The surface this binder covers runs across helices, strands and loops of a gammaproteobacterial mRNA interferase, an RNA-cutting enzyme. It mixes nonpolar patches with polar and charged residues, and the binder is a small, three-helix protein.

Target: MAYKRGGIYLANFNPSKGTEAGKIRPCVVMQSDLLNEAGHPSTTVLPLTTQLIDDAAPLRYRINSRDNLKTDSDIMLDQTRTIDNQRIKGNILTSLSNAEIIEVEMLWQTVLGFD

Starting binder: MKEVKFDEKFEKAVEEHFEILFLLRALNLMEDEEFEEIYEKNVKWLMKVLEKMMSKEEAEKTVKRILEKAKEAVAKRQ

Structure prediction before any mutation:
């Protein structure tokens, strides 16, 4: 099954530089579904953390627990990773709404310096 | 696996994917070994997709164009 943009999945970030991002963490898929549906072998993701920081936009976007995401989390917009699809594990935990995807994308583009 | 339609939207999605990959490397947010592994795998994948619909020579030229555009985009962002 193809991964979906805005879907949140567990991923293995080990081994990593700096070790903080080397854990198994939830991550949100930001990659275009055009690539996901075509079988692209790697995926661009943003990891989540339960170490919450209030008022940290554009670096953090708060997602409350829901579905199989059991703990309130921040999407870390400054921790973009491109990872091999084999690092993504299991079924979808939850999905961002369309409105949430738009908000995350806006913050993400700001952090990456796109326009 | 869905059949690939190589149109302007798909090419832009591929270009943006490489742009992000190059940006992560330029910002020193990806180790050299991980970058090279992902880069080579992605280029091979793109070649296989393109060779289903054009000659190998044309596919190589198309991949080169996409990579050059992605590198130029990263350079403009400083």
């Amino acid at each position: 099954m193809a991964y979906k943009r805005g879907g949140i999945y567990l991923a293995n970030f080990n081994p990593s530089k700096g070790t903080e991002a080397g854990k198994i963490r939830p991550c949100v898929v930001m990659q275009s579904d055009l690539l996901n549906e075509a079988g692209h072998p790697s995926t661009t993701v943003l990891p989540l953390t339960t170490q919450l920081i209030d008022d940290a936009a554009p670096l953090r976007y708060r997602i409350n627990s829901r579905d199989n995401l059991k703990t309130d989390s921040d999407i870390m917009l400054d921790q973009t990773r491109t990872i091999d699809n084999q690092r993504i594990k299991g079924n979808i935990l939850t999905s961002l709404s369309n409105a949430e995807i738009i908000e995350v994308e806006m913050l993400w583009q700001t952090v990456l310096g796109f326009d | 696996m869905k059949e690939v339609k190589f149109d302007e939207k798909f090419e832009k999605a591929v270009e943006e994917h490489f742009e992000i990959l190059f940006l992560l490397r330029a910002l020193n947010l990806m180790e050299d070994e991980e970058f090279e592994e992902i880069y080579e795998k992605n280029v091979k994948w793109l070649m296989k997709v393109l060779e289903k619909m054009m000659s190998k020579e044309e596919a190589e030229k198309t991949v080169k164009r996409i990579l050059e555009k992605a590198k130029e985009a990263v350079a403009k962002r400083q």

All structures and binding outcomes here were computed, and none came from an assay. In the starting model, the binder's first helix stretched from the target's Leu34 and Leu35 to its Leu112 and Phe114. The second helix lay beside target His40, Pro41 and Asp84, and the third reached Gly113. Each variant was built on the best design so far and compared with it.

For His17Phe, the predicted binding verdict was neutral. In the binder's first helix, histidine had hydrogen-bonded to target Gln31 and Ser42. Phenylalanine cannot make those bonds, but it rested against target His40, Ser42 and Thr82, so nonpolar contact may have made up the difference. The starting design stayed in place.

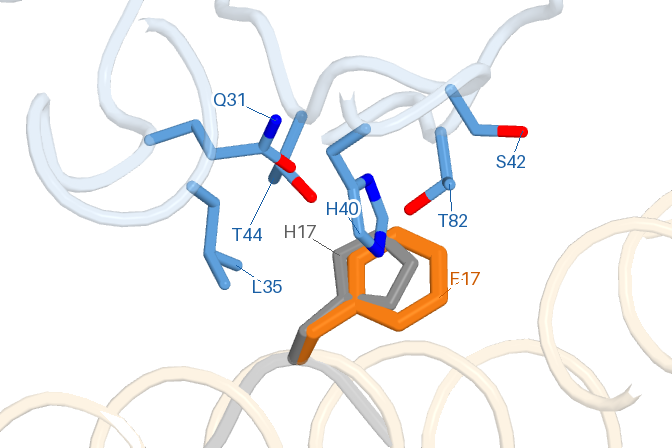
His17Phe near target Gln31, His40, Ser42 and Thr82, with the old side chain gray, the new one orange and target residues blue. Dashes in these pictures mark polar contacts in a single prediction; the text goes by what most predictions agree on, which may be fewer bonds.

The expected effect of Lys2Glu with Leu21Phe on affinity was detrimental. Lys2, in the binder's opening loop, had formed a salt bridge with target Glu37, and glutamate made no lasting contact. In the first helix, Phe21 met target Thr82 just as leucine had. The charge reversal is a plausible cause, though the larger ring could share the blame. Both mutations were dropped.

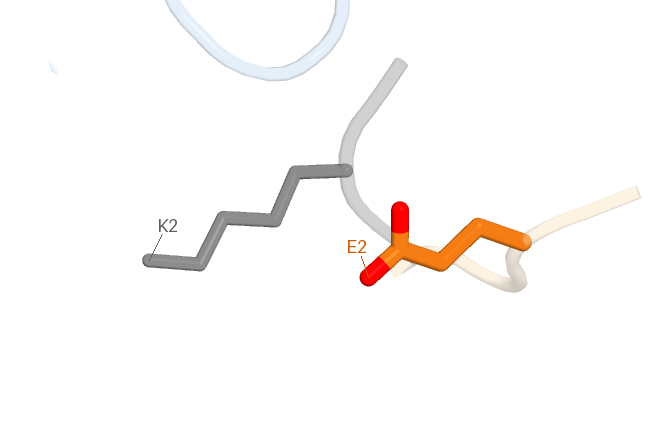
Lys2Glu, with the old binder laid onto the new pose and no target residue near enough to draw.

With Lys41Ile and Arg77Glu applied, binding was predicted to weaken. Isoleucine in the second helix stayed against target Pro41 but gave up the salt bridge to Asp84. Glutamate in the third helix still touched target Phe114 but could not replace arginine's hydrogen bond to the Gly113 backbone. Either loss might have mattered, and neither mutation was kept.

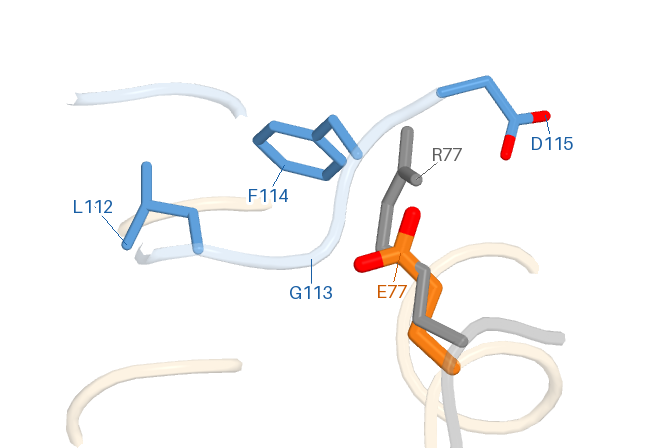
Arg77Glu beside target Leu112, Gly113, Phe114 and Asp115.

The Leu21Glu and Glu31Gln variant bound more weakly in the model than the best design so far. Leu21 had rested on target Thr82, which glutamate only grazed, and Gln31, in the loop after the first helix, lost touch with target Lys17. A charge may be costly where a leucine used to fit. The pair was discarded.

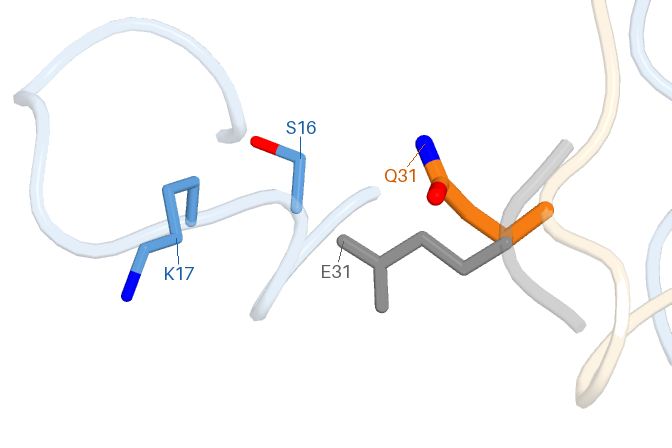
Glu31Gln near target Ser16 and Lys17.

Asn42Ser brought a predicted gain in affinity. The asparagine, in the second helix, had leaned on target His40 and hydrogen-bonded to target Ser42. The shorter serine bonded to His40 instead, and binder Trp45 gained a hydrogen bond to the backbone of target Ala38. A small polar side chain seemed to let this helix settle against the target's loop, even though binder His17 lost its bond to Gln31. This became the best design so far.

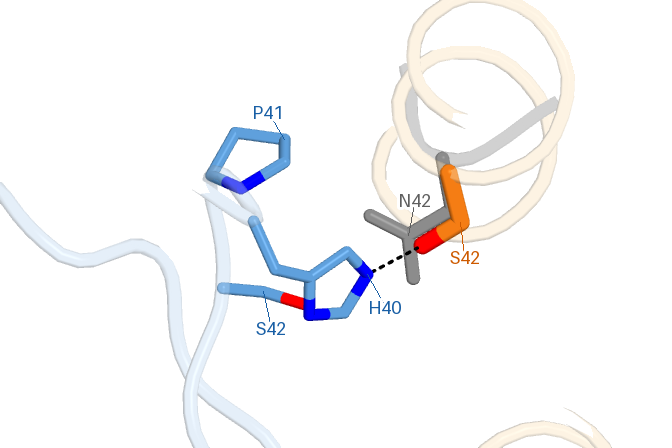
Asn42Ser beside target His40, Pro41 and Ser42.

For Glu34Asp, the computed binding verdict was unfavorable. The glutamate, also in the second helix, had only brushed target Thr82 and Arg87, and aspartate made no consistent contact. So faint a contact explains little. Shorter reach, or aspartate's poorer fit in helices, may have contributed. Glu34 stayed.

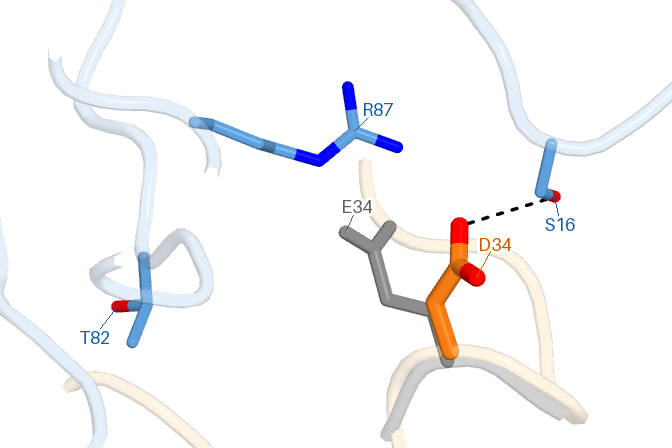
Glu34Asp with target Ser16, Thr82 and Arg87.

The predicted effect of Lys41Arg with Arg77Tyr on affinity was strongly detrimental. Arg41 preserved the salt bridge to target Asp84 and added contact with Pro41. Tyr77 lost the hydrogen bond to the target's Gly113 backbone and only skimmed Leu112 and Gly113. That was the more visible damage, but the two effects could not be separated. Both mutations were left behind.

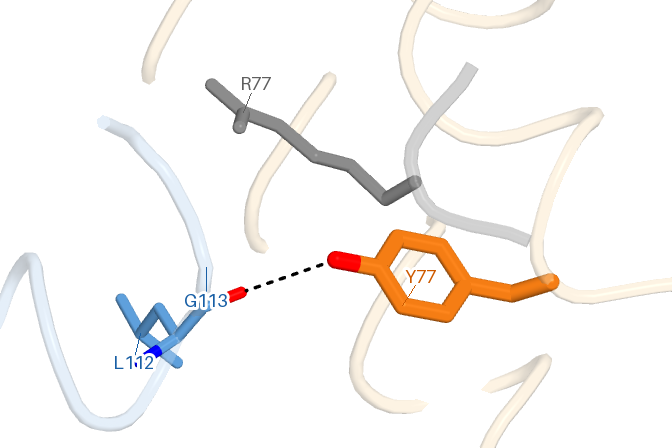
Arg77Tyr near target Leu112 and Gly113, with the old binder laid onto the new pose.

With Leu29Asp, binding was expected to remain about the same. This loop leucine had no regular partner on the target, and aspartate only just reached target Lys17. The opposite charges were probably too loosely paired to help, and the mutation was not adopted.

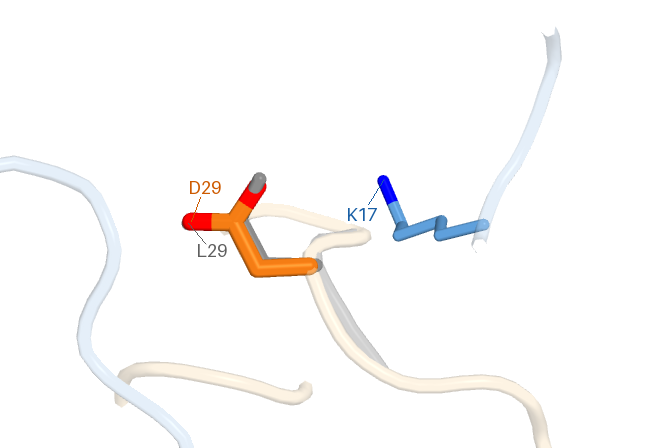
Leu29Asp near target Lys17.

The Leu24Gln and Leu27Arg variant bound more strongly in the model than the best design so far. Both positions lie late in the first helix. Leu24 had rested against target Thr80 and Arg81. Glutamine kept the Arg81 contact and hydrogen-bonded to both the backbone and side chain of Thr82. Leu27 had made no stable contact, whereas arginine reached the backbone of target Leu112.

Exposed backbone offers polar partners that a leucine side chain cannot use, which could explain the gain. The credit belonged to the pair, and both mutations were carried forward.

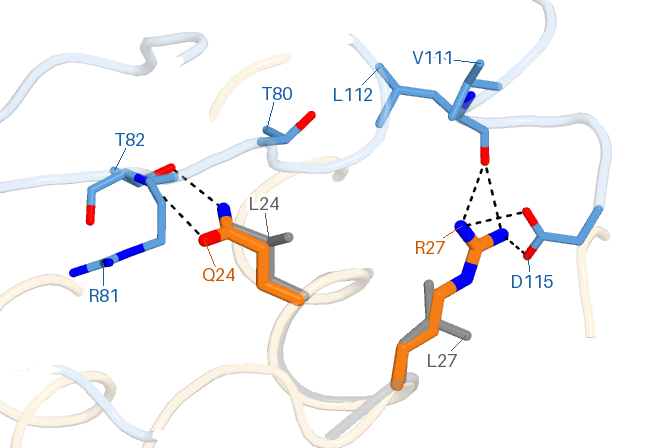
Leu24Gln and Leu27Arg with target Thr80, Arg81, Thr82 and Leu112.

Glu31Gly produced essentially no change in predicted affinity. Glycine gave up the loop's contact with target Lys17, and binder Phe10, Ala13 and Trp45 lost touch with target Leu35. The Lys17 contact thus seemed dispensable, pointing to Leu21Glu as the likelier problem in the earlier pair. The design kept Glu31.

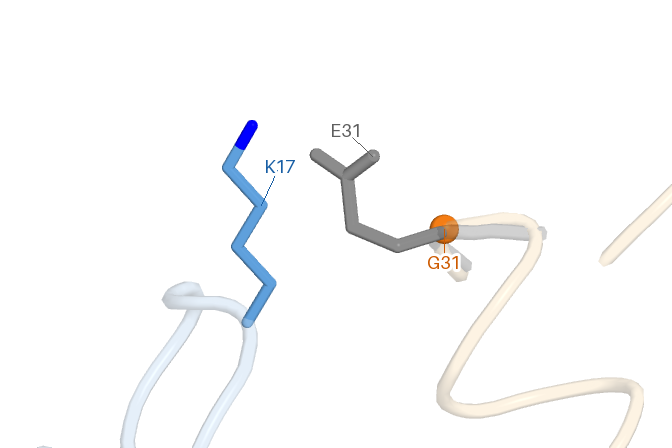
Glu31Gly near target Lys17.

For Lys2Asn with His17Thr, the predicted binding verdict was unfavorable. Lys2 by now only grazed target Glu37, and asparagine made no lasting contact. Thr17 still touched target Leu35 but lost histidine's contact and hydrogen bond with His40. Since phenylalanine had been tolerated here, the loss of a bulky ring may have mattered more than the bond, although this variant did not isolate it. Neither mutation was retained.

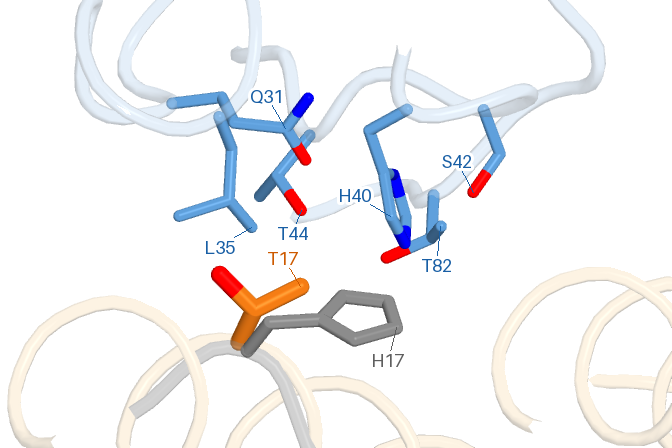
His17Thr with target Gln31, Leu35, His40 and Ser42.

The computed effect of Ala13Asn with Arg27Glu on affinity was detrimental. Ala13, in the first helix, had sat against target Leu34 and Leu35. Asparagine gained a hydrogen bond to target Ser32 but lost Leu35. Glu27, unable to donate a hydrogen bond to a backbone carbonyl, lost the link to target Leu112. The new bond apparently did not cover these losses, and the pair was dropped.

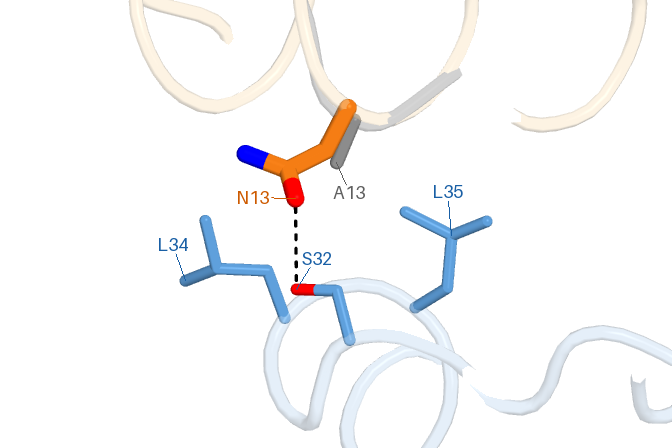
Ala13Asn beside target Ser32, Leu34 and Leu35.

With Phe10Trp and Glu34Leu applied, binding was predicted to weaken sharply. Phe10, early in the first helix, had nestled among target Leu34, Leu35 and Ala38. Tryptophan hardly met that patch, perhaps because it was too large, and neighboring binder contacts fell away too. Leucine at binder position 34 also removed a salt bridge that glutamate had by then formed with target Arg81. Both mutations were discarded.

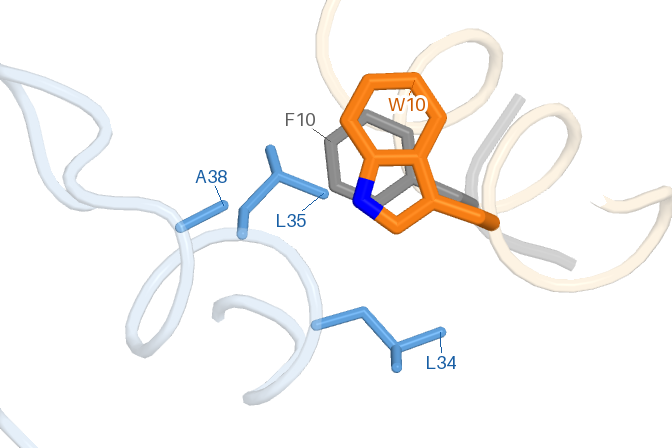
Phe10Trp near target Leu34, Leu35 and Ala38.

The Leu21Asp and Ser42Ile variant was predicted to bind far more weakly than the best design so far. The model could not place it reliably, so its contacts could not be read. Previously, Leu21 had touched target Thr82 and binder Ser42 had hydrogen-bonded to His40. A charge at the first site and a branched, nonpolar group at the second could each have disturbed the fit. Neither was kept.

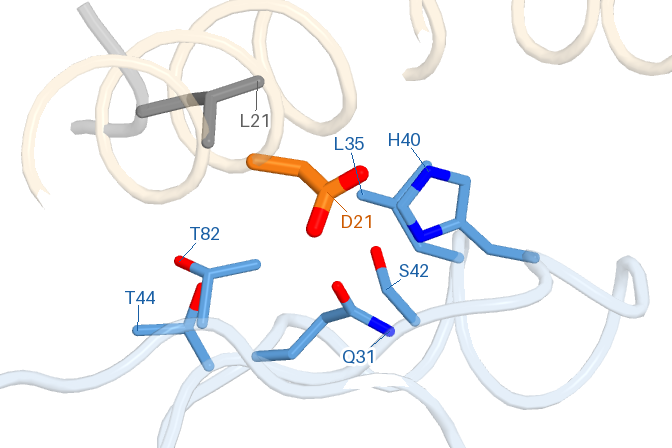
Leu21Asp near target Ser42, Thr44 and Thr82, with the variant laid onto the earlier design's pose.

Phe10Leu with Arg77Tyr gave little or no change in expected affinity. Leucine held on to target Leu34 and Leu35 but not Ala38. Tyrosine again lost the bond to the target's Gly113, though this time it lay against Phe114. Arg77Tyr was therefore tolerable in this setting, so its earlier steep decline may have depended on Lys41Arg or on the surrounding sequence. The best design so far stood.

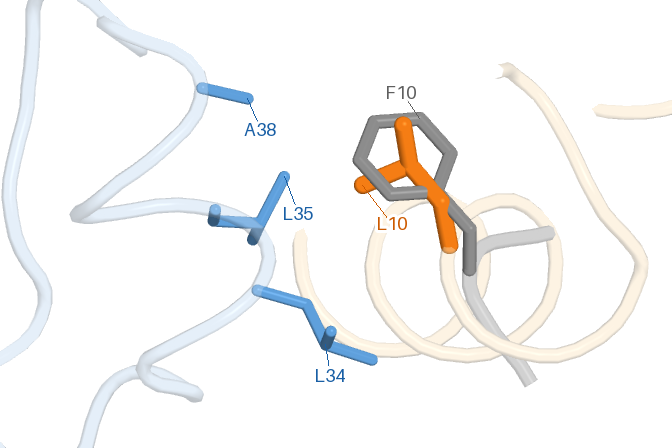
Phe10Leu beside target Leu34, Leu35 and Ala38.

For Ile38Leu, the predicted binding verdict was neutral. In the second helix, leucine maintained isoleucine's contact with target Thr82 and also touched Asp84. These similarly sized nonpolar side chains appeared interchangeable here, and Ile38 stayed.

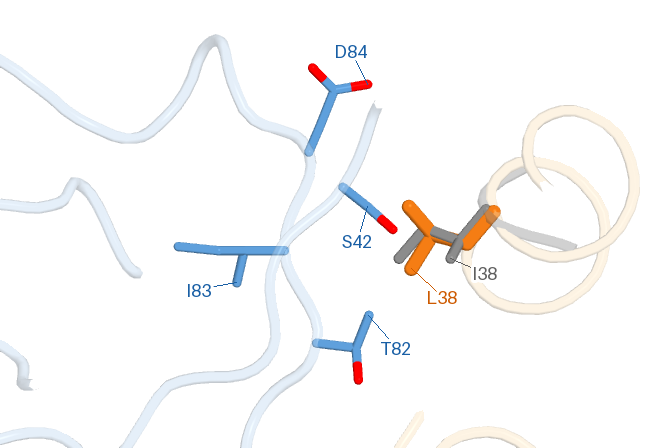
Ile38Leu with target Ser42, Thr82, Ile83 and Asp84.

The best design overall carried Leu24Gln, Leu27Arg and Asn42Ser. It was predicted to bind far better than the starting design, with a confidently modelled interface.

Final binder: MKEVKFDEKFEKAVEEHFEILFLQRARNLMEDEEFEEIYEKSVKWLMKVLEKMMSKEEAEKTVKRILEKAKEAVAKRQ

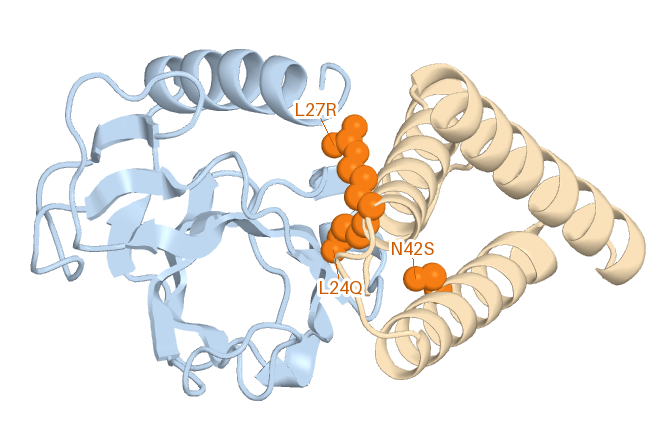
The final complex, with the target pale blue, the binder pale orange and side chains that differ from the start as orange spheres.

For this target, the predictions favor nonpolar contact supported by well-placed hydrogen bonds. The target's Leu34, Leu35 and Ala38 patch suited phenylalanine or leucine at binder position 10, with a small alanine at 13. Binder Ile20 and Leu23 covered the target's Leu112 region and Trp45 lay along its His40 loop, though none of these three was varied. Target Thr82 was met by leucine at 21 and isoleucine or leucine at 38, while position 17 accepted either histidine or phenylalanine.

The modelled gains came from polar side chains: a small serine at binder position 42 facing target His40, and glutamine at 24 together with arginine at 27, reaching target Thr82 and Leu112. The predictions also favor keeping binder Glu34 and Lys41 opposite target Arg81 and Asp84. Arg77's backbone bond was not always needed, and loop positions 29 and 31 seemed permissive.

The predictions argue against shortening or removing the acid at binder position 34. They also caution against acids at 21 or 27, tryptophan at 10, threonine at 17 and isoleucine at 42, although each of those was seen only alongside another mutation.